The difficulty with this site is that it asks for two kinds of chemistry at once. Most of the surface is a helical face where small and greasy side chains sit among polar ones, with an acidic residue at one end. Beside it, a strand offers a basic residue and another greasy one. A binder has to cover the greasy parts closely, yet still give the polar and charged groups suitable partners.

The target is a bacterial transcriptional regulator annotated as TrmB, and the stretch used here may be only one domain of it. Everything I say about structure or binding comes out of computation; none of it has been measured at the bench.

Here is the target sequence: MAKKQLQLEAKLFKGFSDQSRLAILEVILDSPKTVSEIVKVTKLSQPNTSTHLACLLDCGLVRKEKRGREVLYQISVTEIKNIIQQARKILSNHSKEIYNCTRY

And here is the starting binder, a minibinder of 78 residues: SNSDLSPEERRRFNADMVQHYRYSIILQLKKGRPRLAVILFEIMRDLYRDTPEFGEAARIAREAFRENGAAEFLPEVQ

Computed backbone of the complex, before any changes:
């Protein structure tokens, strides 16, 4: 039982562990965005952005919302926003240790 | 997009993007990732359903689902 919980926790954090996916999550953190808007800010190509969005949708970190003829992508739940915000807070106080970590 | 593209430049850009999505869908199918291929198809459809090239790209993508053992996903990519 505790082993399955740890496996799920590890899988959840692997969803965050890609720099391009984090960039997308950061862009949509405060408001829903279209693919074009995400591309403009991240400077990732549109096909690469869409592949990352597909991964984020598949793992439930992002959800889509249709607004008229547009499709907007947003963080799926507030708790995921909170994880990103807490990661920023950790880095504001501990970035040197993270930067110097030789294991990664 | 941007306001600097002429209508013909926008048409050409959209046609190119549809081909990129078709390629990406097929790539995910060949990697054994049909769920990601379905999601990419849905993104292509959401963005480019009215693009002239969409119909052919969708037809080719659906055939790739069949060819790669993913025919069970065809109802989701109509």
């Amino acid at each position: 039982m505790a082993k399955k919980q740890l496996q799920l926790e590890a899988k959840l954090f692997k969803g965050f562990s890609d720099q391009s996916r984090l960039a997308i999550l950061e862009v949509i953190l405060d408001s829903p965005k279209t693919v074009s808007e995400i591309v403009k800010v991240t400077k990732l190509s549109q096909p690469n952005t869409s592949t990352h969005l597909a991964c984020l949708l598949d793992c439930g970190l992002v959800r889509k919302e249709k607004r008229g003829r547009e499709v907007l992508y947003q963080i799926s739940v507030t708790e995921i926003k909170n994880i990103i915000q807490q990661a920023r807070k950790i880095l504001s106080n501990h970035s040197k240790e993270i930067y110097n970590c030789t294991r990664y | 997009s941007n306001s600097d593209l002429s209508p013909e430049e926008r048409r050409r850009f959209n046609a190119d993007m549809v081909q990129h999505y078709r390629y990406s869908i097929i790539l995910q199918l060949k990697k054994g990732r049909p769920r990601l291929a379905v999601i990419l198809f849905e993104i292509m459809r959401d963005l480019y359903r009215d693009t002239p090239e969409f119909g052919e790209a969708a037809r080719i993508a659906r055939e790739a689902f069949r060819e790669n053992g993913a025919a069970e996903f065809l109802p989701e990519v109509q």

Two binder helices do most of the work in the starting model. On helix 1, Met17 rests against the target's Gln46, His20 covers Pro47, and Tyr21 hydrogen-bonds to Gln46 and Ser50. On helix 2, Leu36, Ile39, Leu40 and Ile43 cover a patch running from Ser50 through Ala54 to Asp58. Around that patch, binder Arg35 pairs with target Asp58, Asp46 pairs with Lys64 and also touches Val71, Tyr48 hydrogen-bonds to Gln46, and Asp50 pairs with Arg69. Each step now edits the best design so far, which I call the parent.

The first step makes two edits, L47F on helix 2 and E63Q on helix 3. When L47F and E63Q are modeled together, the complex with the target is heavily destabilized, so the parent stays. In the parent, Leu47 only grazes the target's Val35 and Gln46, and Glu63 has no steady contact. With both edits, the model no longer settles on a way to dock. The larger aromatic ring at 47 may be hard to fit at this edge, but the pair was not separated.

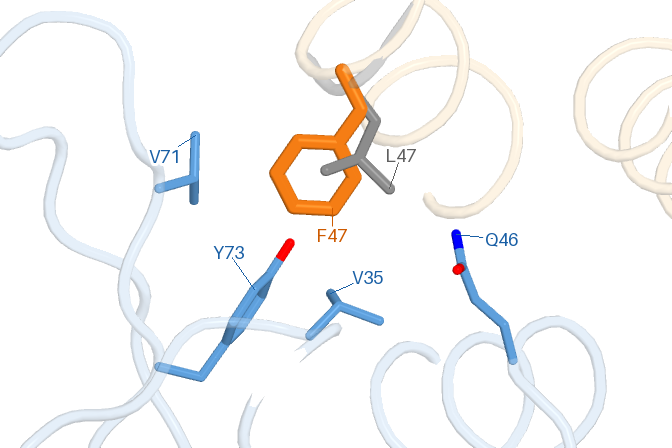
L47F, with the old side chain in gray, the new one in orange and target residues Val35, Gln46, Val71 and Tyr73 in blue, the variant being laid onto the earlier design's pose. These views use one predicted model apiece and draw its polar contacts as dashes; the text follows the consensus of the predictions, so the two can differ.

The next step is a single edit, L36F, in the middle of helix 2. Predicted affinity class for L36F: badly compromised, and the parent is kept. Leu36 lies against the target's Ala54, Cys55 and Asp58. With phenylalanine there, no dependable docking arrangement comes back. Since nothing else changes, the loss belongs to this edit, and the likely reason is size: a bulky ring replaces a more compact side chain.

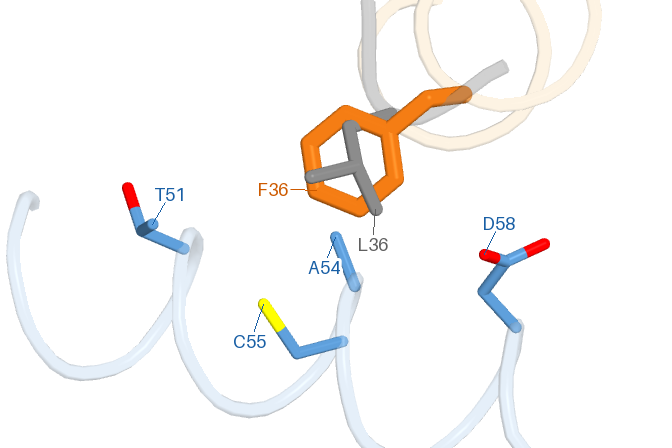
L36F beside target residues Thr51, Ala54, Cys55 and Asp58.

Now two neighbors on helix 2 change together, L36N and I39F. The double variant is predicted to engage the target far less strongly than the parent does, and it is set aside. Leu36 has the contacts we just saw, while Ile39 covers Ala54, Leu57 and Asp58. Both sets vanish along with a reliable pose. Asparagine puts a polar group where a greasy one was, and phenylalanine adds bulk next door; either could plausibly hurt, and this step can't say which does.

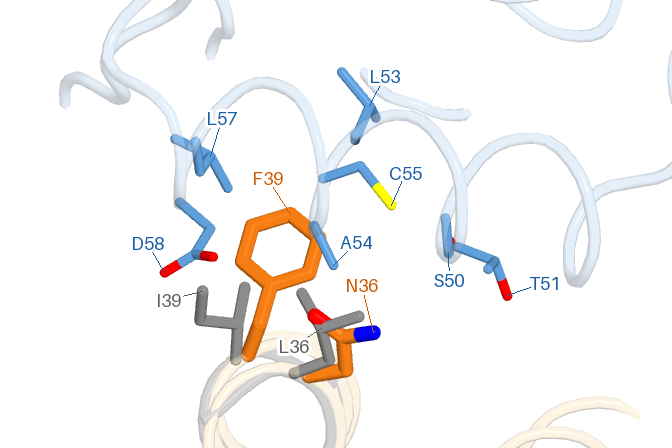
L36N and I39F near target residues Ala54, Cys55, Leu57 and Asp58, with the variant laid onto the earlier design's pose.

Three edits come next: F13Y and H20Q on helix 1, and L47F on helix 2. In the model, the binder bearing them sticks to the target much worse than the parent, which therefore stands. Phe13 has only a marginal contact with Gln46, His20 covers Pro47, and Leu47 sits lightly by Val35 and Gln46. The variant gives no trustworthy interface to compare. The added bulk at 47 is again a possible cause, but three edits at once leave the blame open.

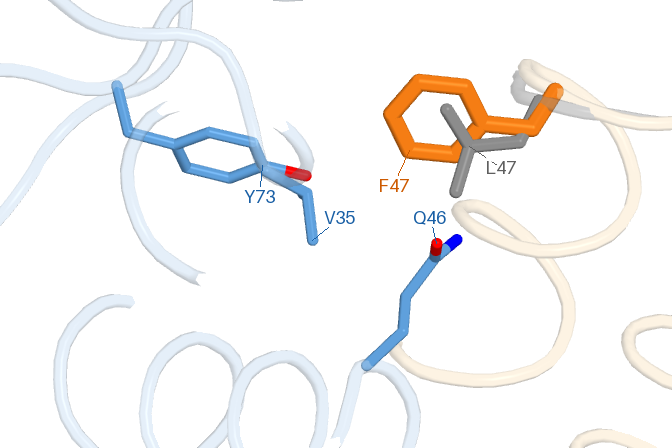
L47F near target residues Val35, Gln46 and Tyr73.

The following step pairs R35Y with L47Q, both on helix 2. Binding-wise, the variant is predicted to be severely impaired, and the parent carries on. Arg35 forms a salt bridge with the target's Asp58, and tyrosine has no positive charge to replace it. At 47, glutamine swaps a greasy side chain for a polar one at a light contact. The lost charge pairing probably matters, though the model's failure to place this variant could come from either edit.

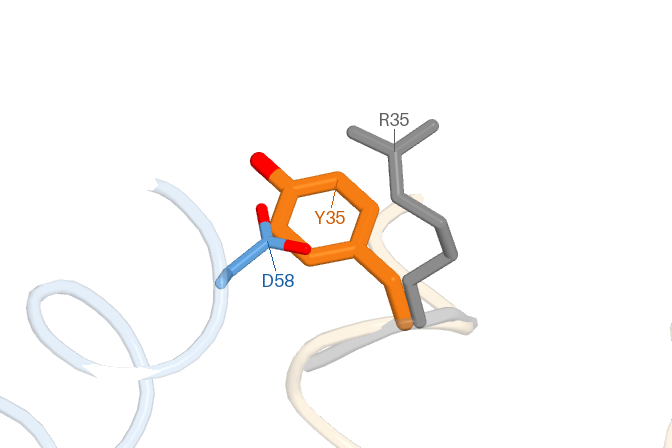
R35Y beside target residue Asp58, with the variant laid onto the earlier design's pose.

Next come H20Q and S24N on helix 1, with E63Q on helix 3. Predicted affinity for the target, with the parent as reference, increases, and all three edits are carried forward. Gln20 keeps the contact with Pro47 that His20 had. Asn24 now lightly reaches Pro47 and Thr51, where Ser24 had no steady contact. Gln63, like Glu63 before it, stays off the target. The longer polar side chain at 24 offers a plausible reason for the gain, but the three edits share the credit.

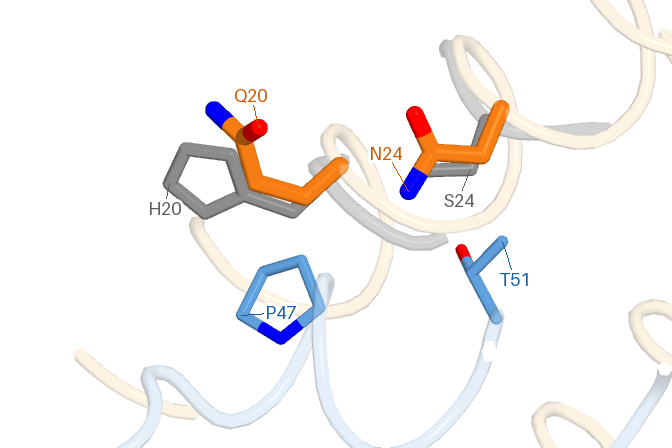
H20Q and S24N beside target residues Pro47 and Thr51.

From this new parent, the step is Y21A on helix 1 with L47F on helix 2. When Y21A and L47F are modeled, the complex is strongly destabilized, and the parent is retained. Tyr21 hydrogen-bonds to Gln46 and Ser50 and also lies against Ser50. Alanine has neither the ring nor the hydroxyl, so it can't replace those interactions. That is a reasonable explanation for the collapse of the predicted pose, although Phe47 is present as well.

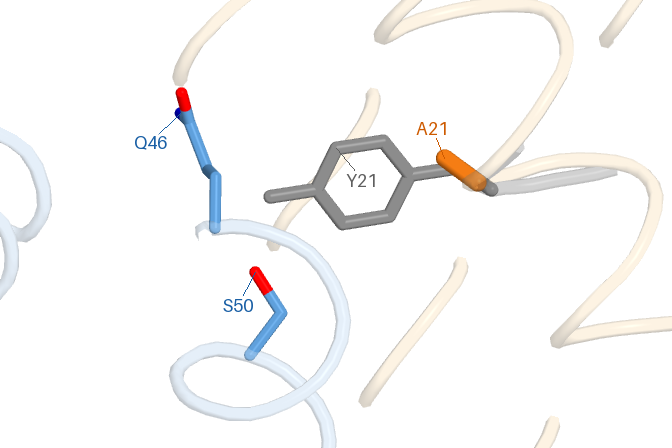
Y21A near target residues Gln46 and Ser50.

Two helix 2 edits follow, L36D and D46E. Predicted affinity class for the pair: severely compromised, so neither is kept. Leu36 covers Ala54 and Cys55 and also sits close to Asp58. An aspartate there places a negative charge near the target's own, which should be unfavorable. Glu46 keeps the charge that Asp46 uses to pair with Lys64, but on a longer side chain. The pose is lost, and the two effects can't be separated.

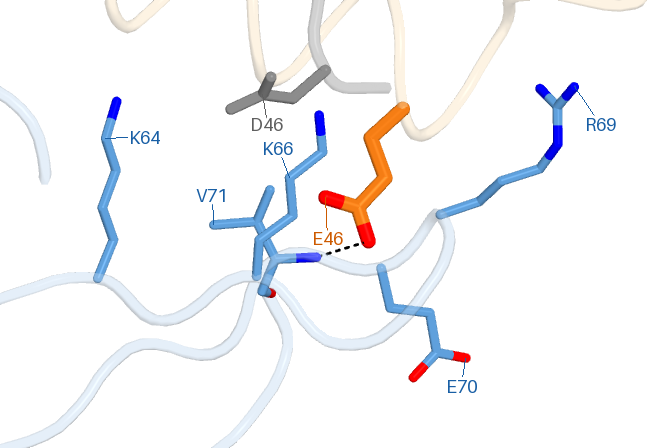
D46E near target residues Lys64, Lys66, Arg69, Glu70 and Val71.

Now Q20R on helix 1 is combined with D46Q on helix 2. The variant is predicted to engage the target much less strongly than the parent, which remains in place. Gln20 touches Pro47, while Asp46 pairs with Lys64 and rests against Val71. Arginine adds a charge at 20, and glutamine removes one at 46. Losing the negative partner for Lys64 is a sensible suspect, but with no settled interface and two edits, it stays a suspicion.

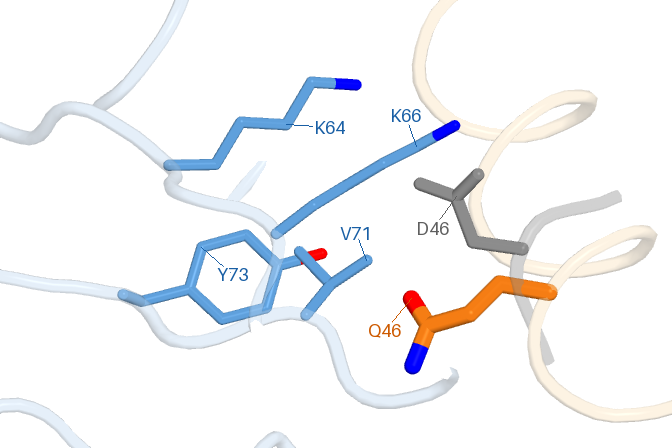
D46Q near target residues Lys64, Lys66, Val71 and Tyr73.

Here is another single edit, L36V, on helix 2. The binder bearing it is predicted to stick to the target better than the parent, and valine is carried forward. Val36 keeps all three of the old neighbors, Ala54, Cys55 and Asp58. Elsewhere, Tyr21 gains contact with Pro47, Asn24 hydrogen-bonds to Thr51, and Leu40 reaches Thr51. Met17 lets go of Gln46, Leu40 of Ala54, and Asp46 loses its salt bridge with Lys64. A smaller greasy side chain seems to suit this spot, perhaps by letting the surroundings resettle.

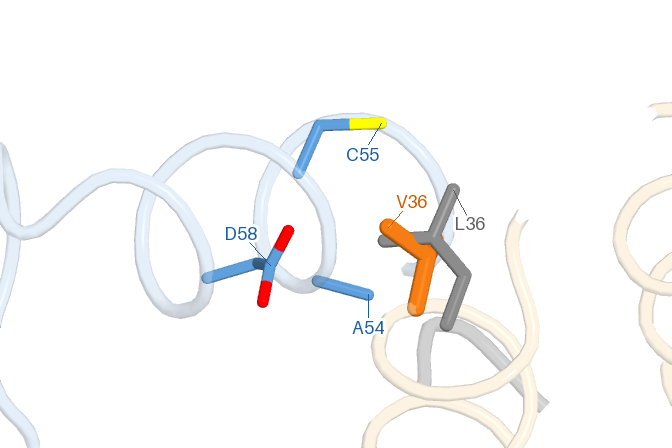
L36V against target residues Ala54, Cys55 and Asp58.

The next step takes M17F from helix 1 with E42F and L47Q from helix 2. Binding-wise, the triple variant is predicted to be badly impaired, and the parent stays. This time there is a pose to read. Phe17 keeps Pro47 and adds Gln46, and Gln47 gains a hydrogen bond to Gln46. Against that, Glu42 gives up its salt bridge with Lys64, because Phe42 has no charge and no steady contact, and Tyr21 loses its hydrogen bond to Gln46. The new contacts evidently don't compensate, but no single edit can be blamed.

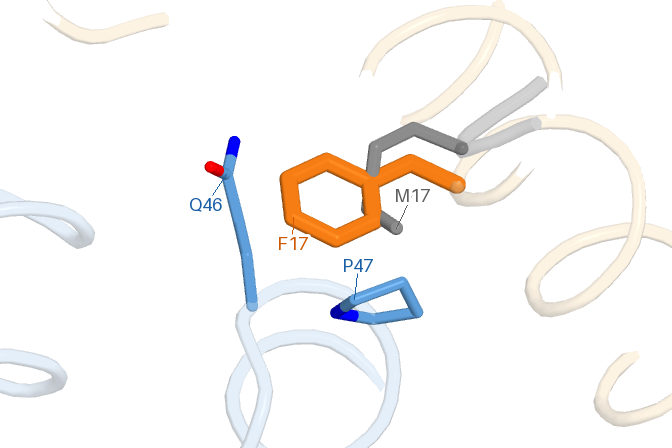
M17F beside target residues Gln46 and Pro47.

Then three conservative-looking edits: N24Q on helix 1, R35M and L40I on helix 2. Predicted affinity, with the parent as reference, is essentially maintained, and since there is no clear gain, the parent is not replaced. Gln24 keeps the hydrogen bond to Thr51. Met35 loses the salt bridge and only brushes Asp58. Ile40 holds on to Thr51, trading Ser50 for Ala54, while Met17 picks up Gln46. The gains and losses may roughly cancel, so the Asp58 salt bridge looks helpful at most, not indispensable.

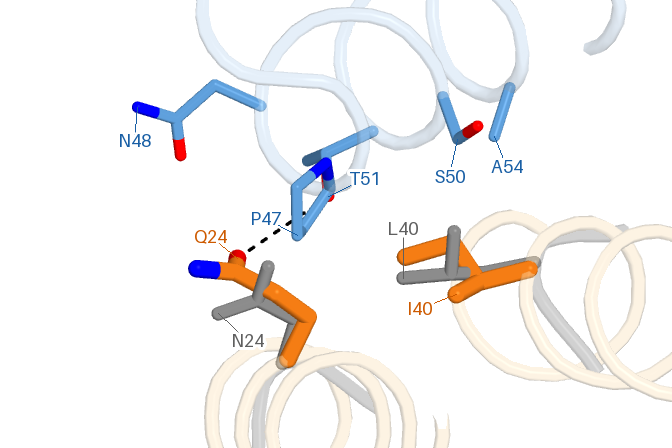
N24Q and L40I near target residues Pro47, Asn48, Ser50, Thr51 and Ala54.

A lone edit follows, E76Y, in the loop near the binder's end. When E76Y is modeled, the complex with the target is practically unaffected, and the parent keeps its glutamate. Neither Glu76 nor Tyr76 makes a steady contact with the target. A large change in side chain chemistry matters little here, presumably because the position lies outside the interface.

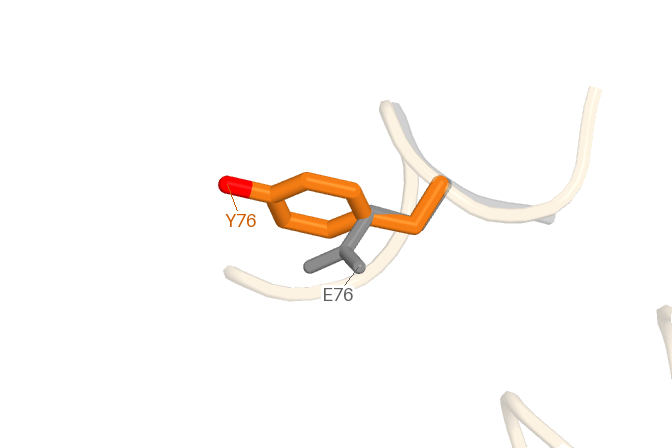
E76Y, with no target residue close enough to be drawn.

Next, R35K on helix 2 is joined by A61I on helix 3. Predicted affinity class for the pair: improved, and both edits enter the parent. Lys35 maintains the salt bridge to Asp58, as expected when one positive charge replaces another. Ile61 has no steady contact with the target, and neither did Ala61. Ile43 also gains contact with Ala54. These contacts don't really explain the improvement, nor do they show which edit brings it.

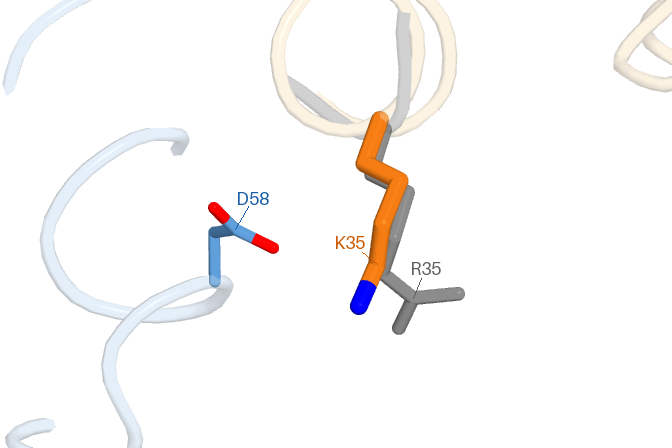
R35K beside target residue Asp58.

Now Y21F on helix 1 meets L40A and I43E on helix 2. The variant is predicted to engage the target far less strongly than the parent, and all three edits are dropped. Phe21 still touches Pro47 and Ser50, but without the hydroxyl, its hydrogen bonds to Gln46 and Ser50 are gone. Ala40 makes only slight contact with Thr51 and Ala54, and Glu43 keeps Ser50 but loses Ala54. Lys35 also releases Asp58. New contacts appear, including Gln20 to Ser45 and Asn24 to Asn48, yet the trimmed greasy surface and missing hydroxyl probably outweigh them.

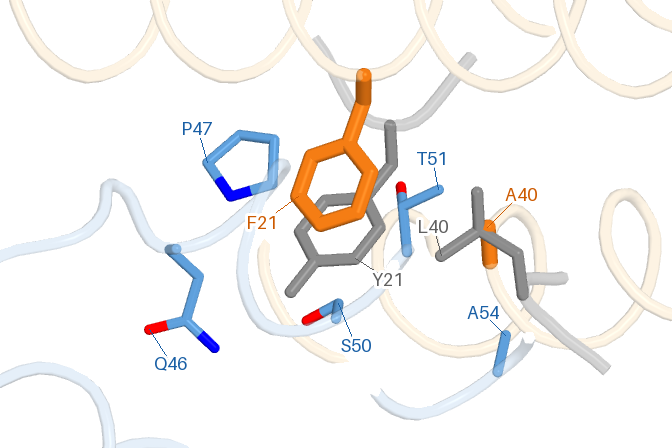
Y21F and L40A near target residues Gln46, Pro47, Ser50, Thr51 and Ala54.

The step after that brings Q28M on helix 1 together with L40H and E42D on helix 2. The binder bearing them is predicted to stick to the target much worse than the parent, which is kept. Gln28 skims Thr51, Leu40 covers Ser50 and Thr51, and Glu42 sits loosely by Lys64. The model finds no stable docking for the variant. Histidine is more polar than leucine, which may cost something at 40, but the other two edits are not cleared.

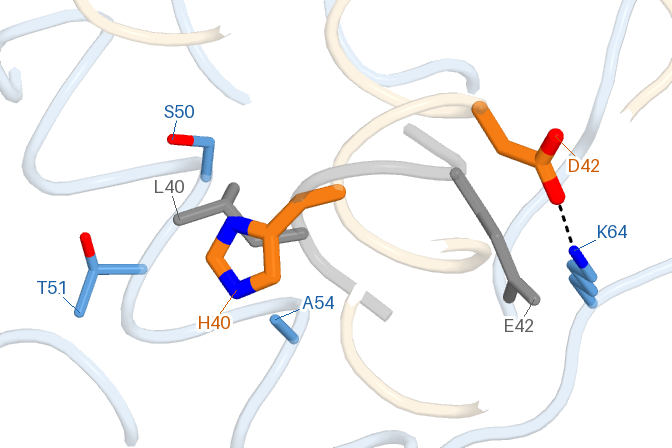
L40H and E42D near target residues Ser50, Thr51, Ala54 and Lys64.

One more pair on helix 2: I39A and D46S. Binding-wise, the variant is predicted to be severely impaired, and the parent survives. Ala39 still meets Ala54 but no longer reaches Leu57 or Asp58, as its smaller side chain would suggest. Ser46 leaves only a faint contact with Val71. Leu40 gains Ala54, which does not rescue the prediction. Lost greasy coverage at 39 is a likely contributor, with the change at 46 mixed in.

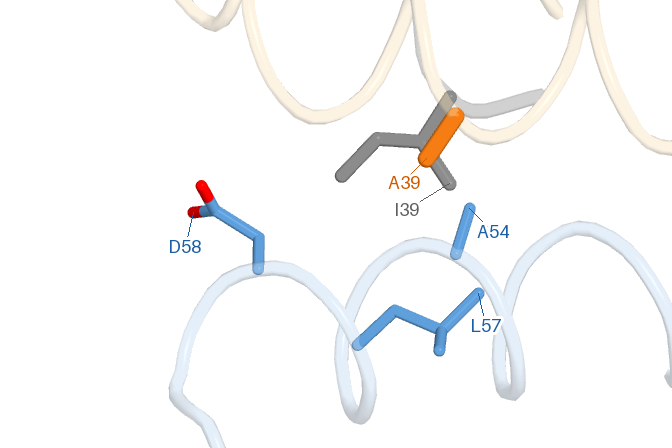
I39A near target residues Ala54, Leu57 and Asp58.

So the best design is the parent left standing after that step. It carries H20Q, S24N, E63Q, L36V, R35K and A61I, and it is predicted to bind far better than the starting binder. Whether it truly binds is unknown.

The final binder sequence: SNSDLSPEERRRFNADMVQQYRYNIILQLKKGRPKVAVILFEIMRDLYRDTPEFGEAARIIRQAFRENGAAEFLPEVQ

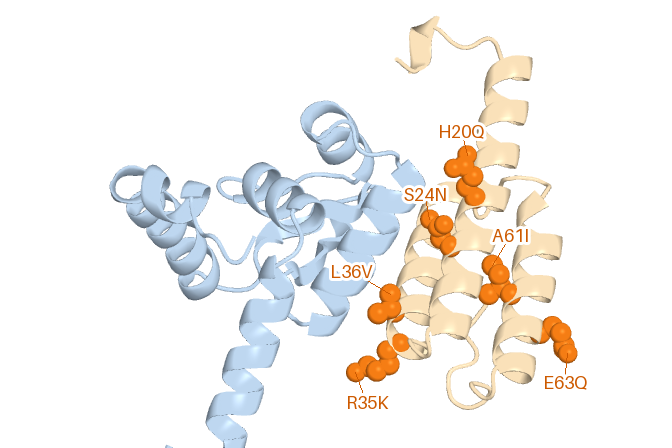
The whole final complex, with the target in pale blue, the binder in pale orange, and the side chains that differ from the start as orange spheres.

What, then, does this target want from a binder? The predictions favor a compact greasy side chain at 36, against Ala54, Cys55 and Asp58. This is the best-supported lesson, because valine helps and phenylalanine hurts when each is tried alone. Polar asparagine and acidic aspartate also fail there, though in company.

Around it, the predictions favor greasy side chains at 39, 40 and 43, covering the stretch from Ser50 to Asp58. Isoleucine at 40 is tolerated in a mixed variant, while alanine or histidine there, alanine or phenylalanine at 39, and glutamate at 43 all appear in failed combinations. On helix 1, Tyr21 offers both a ring and a hydroxyl, and variants lacking either do badly. Glutamine at 20 suits Pro47, and asparagine at 24 can hydrogen-bond to Thr51 and to the backbone of Pro47; glutamine at 24 also keeps the Thr51 bond.

At 35, a positive charge facing Asp58 is the sensible choice, although methionine is tolerated in one combination. Aspartate at 46 is worth leaving alone: every variant replacing it fares badly, always alongside another edit. Its value can't rest on the Lys64 salt bridge alone, since the final design lacks that bridge and keeps the contact with Val71.

As for what to avoid, the predictions argue against bulk or polarity at 36, and they give no encouragement to phenylalanine or glutamine at 47. Away from the interface, contacts are a poor guide: position 76 seems indifferent, while 61 and 63 changed within improved combinations without touching the target, so their own contributions remain open.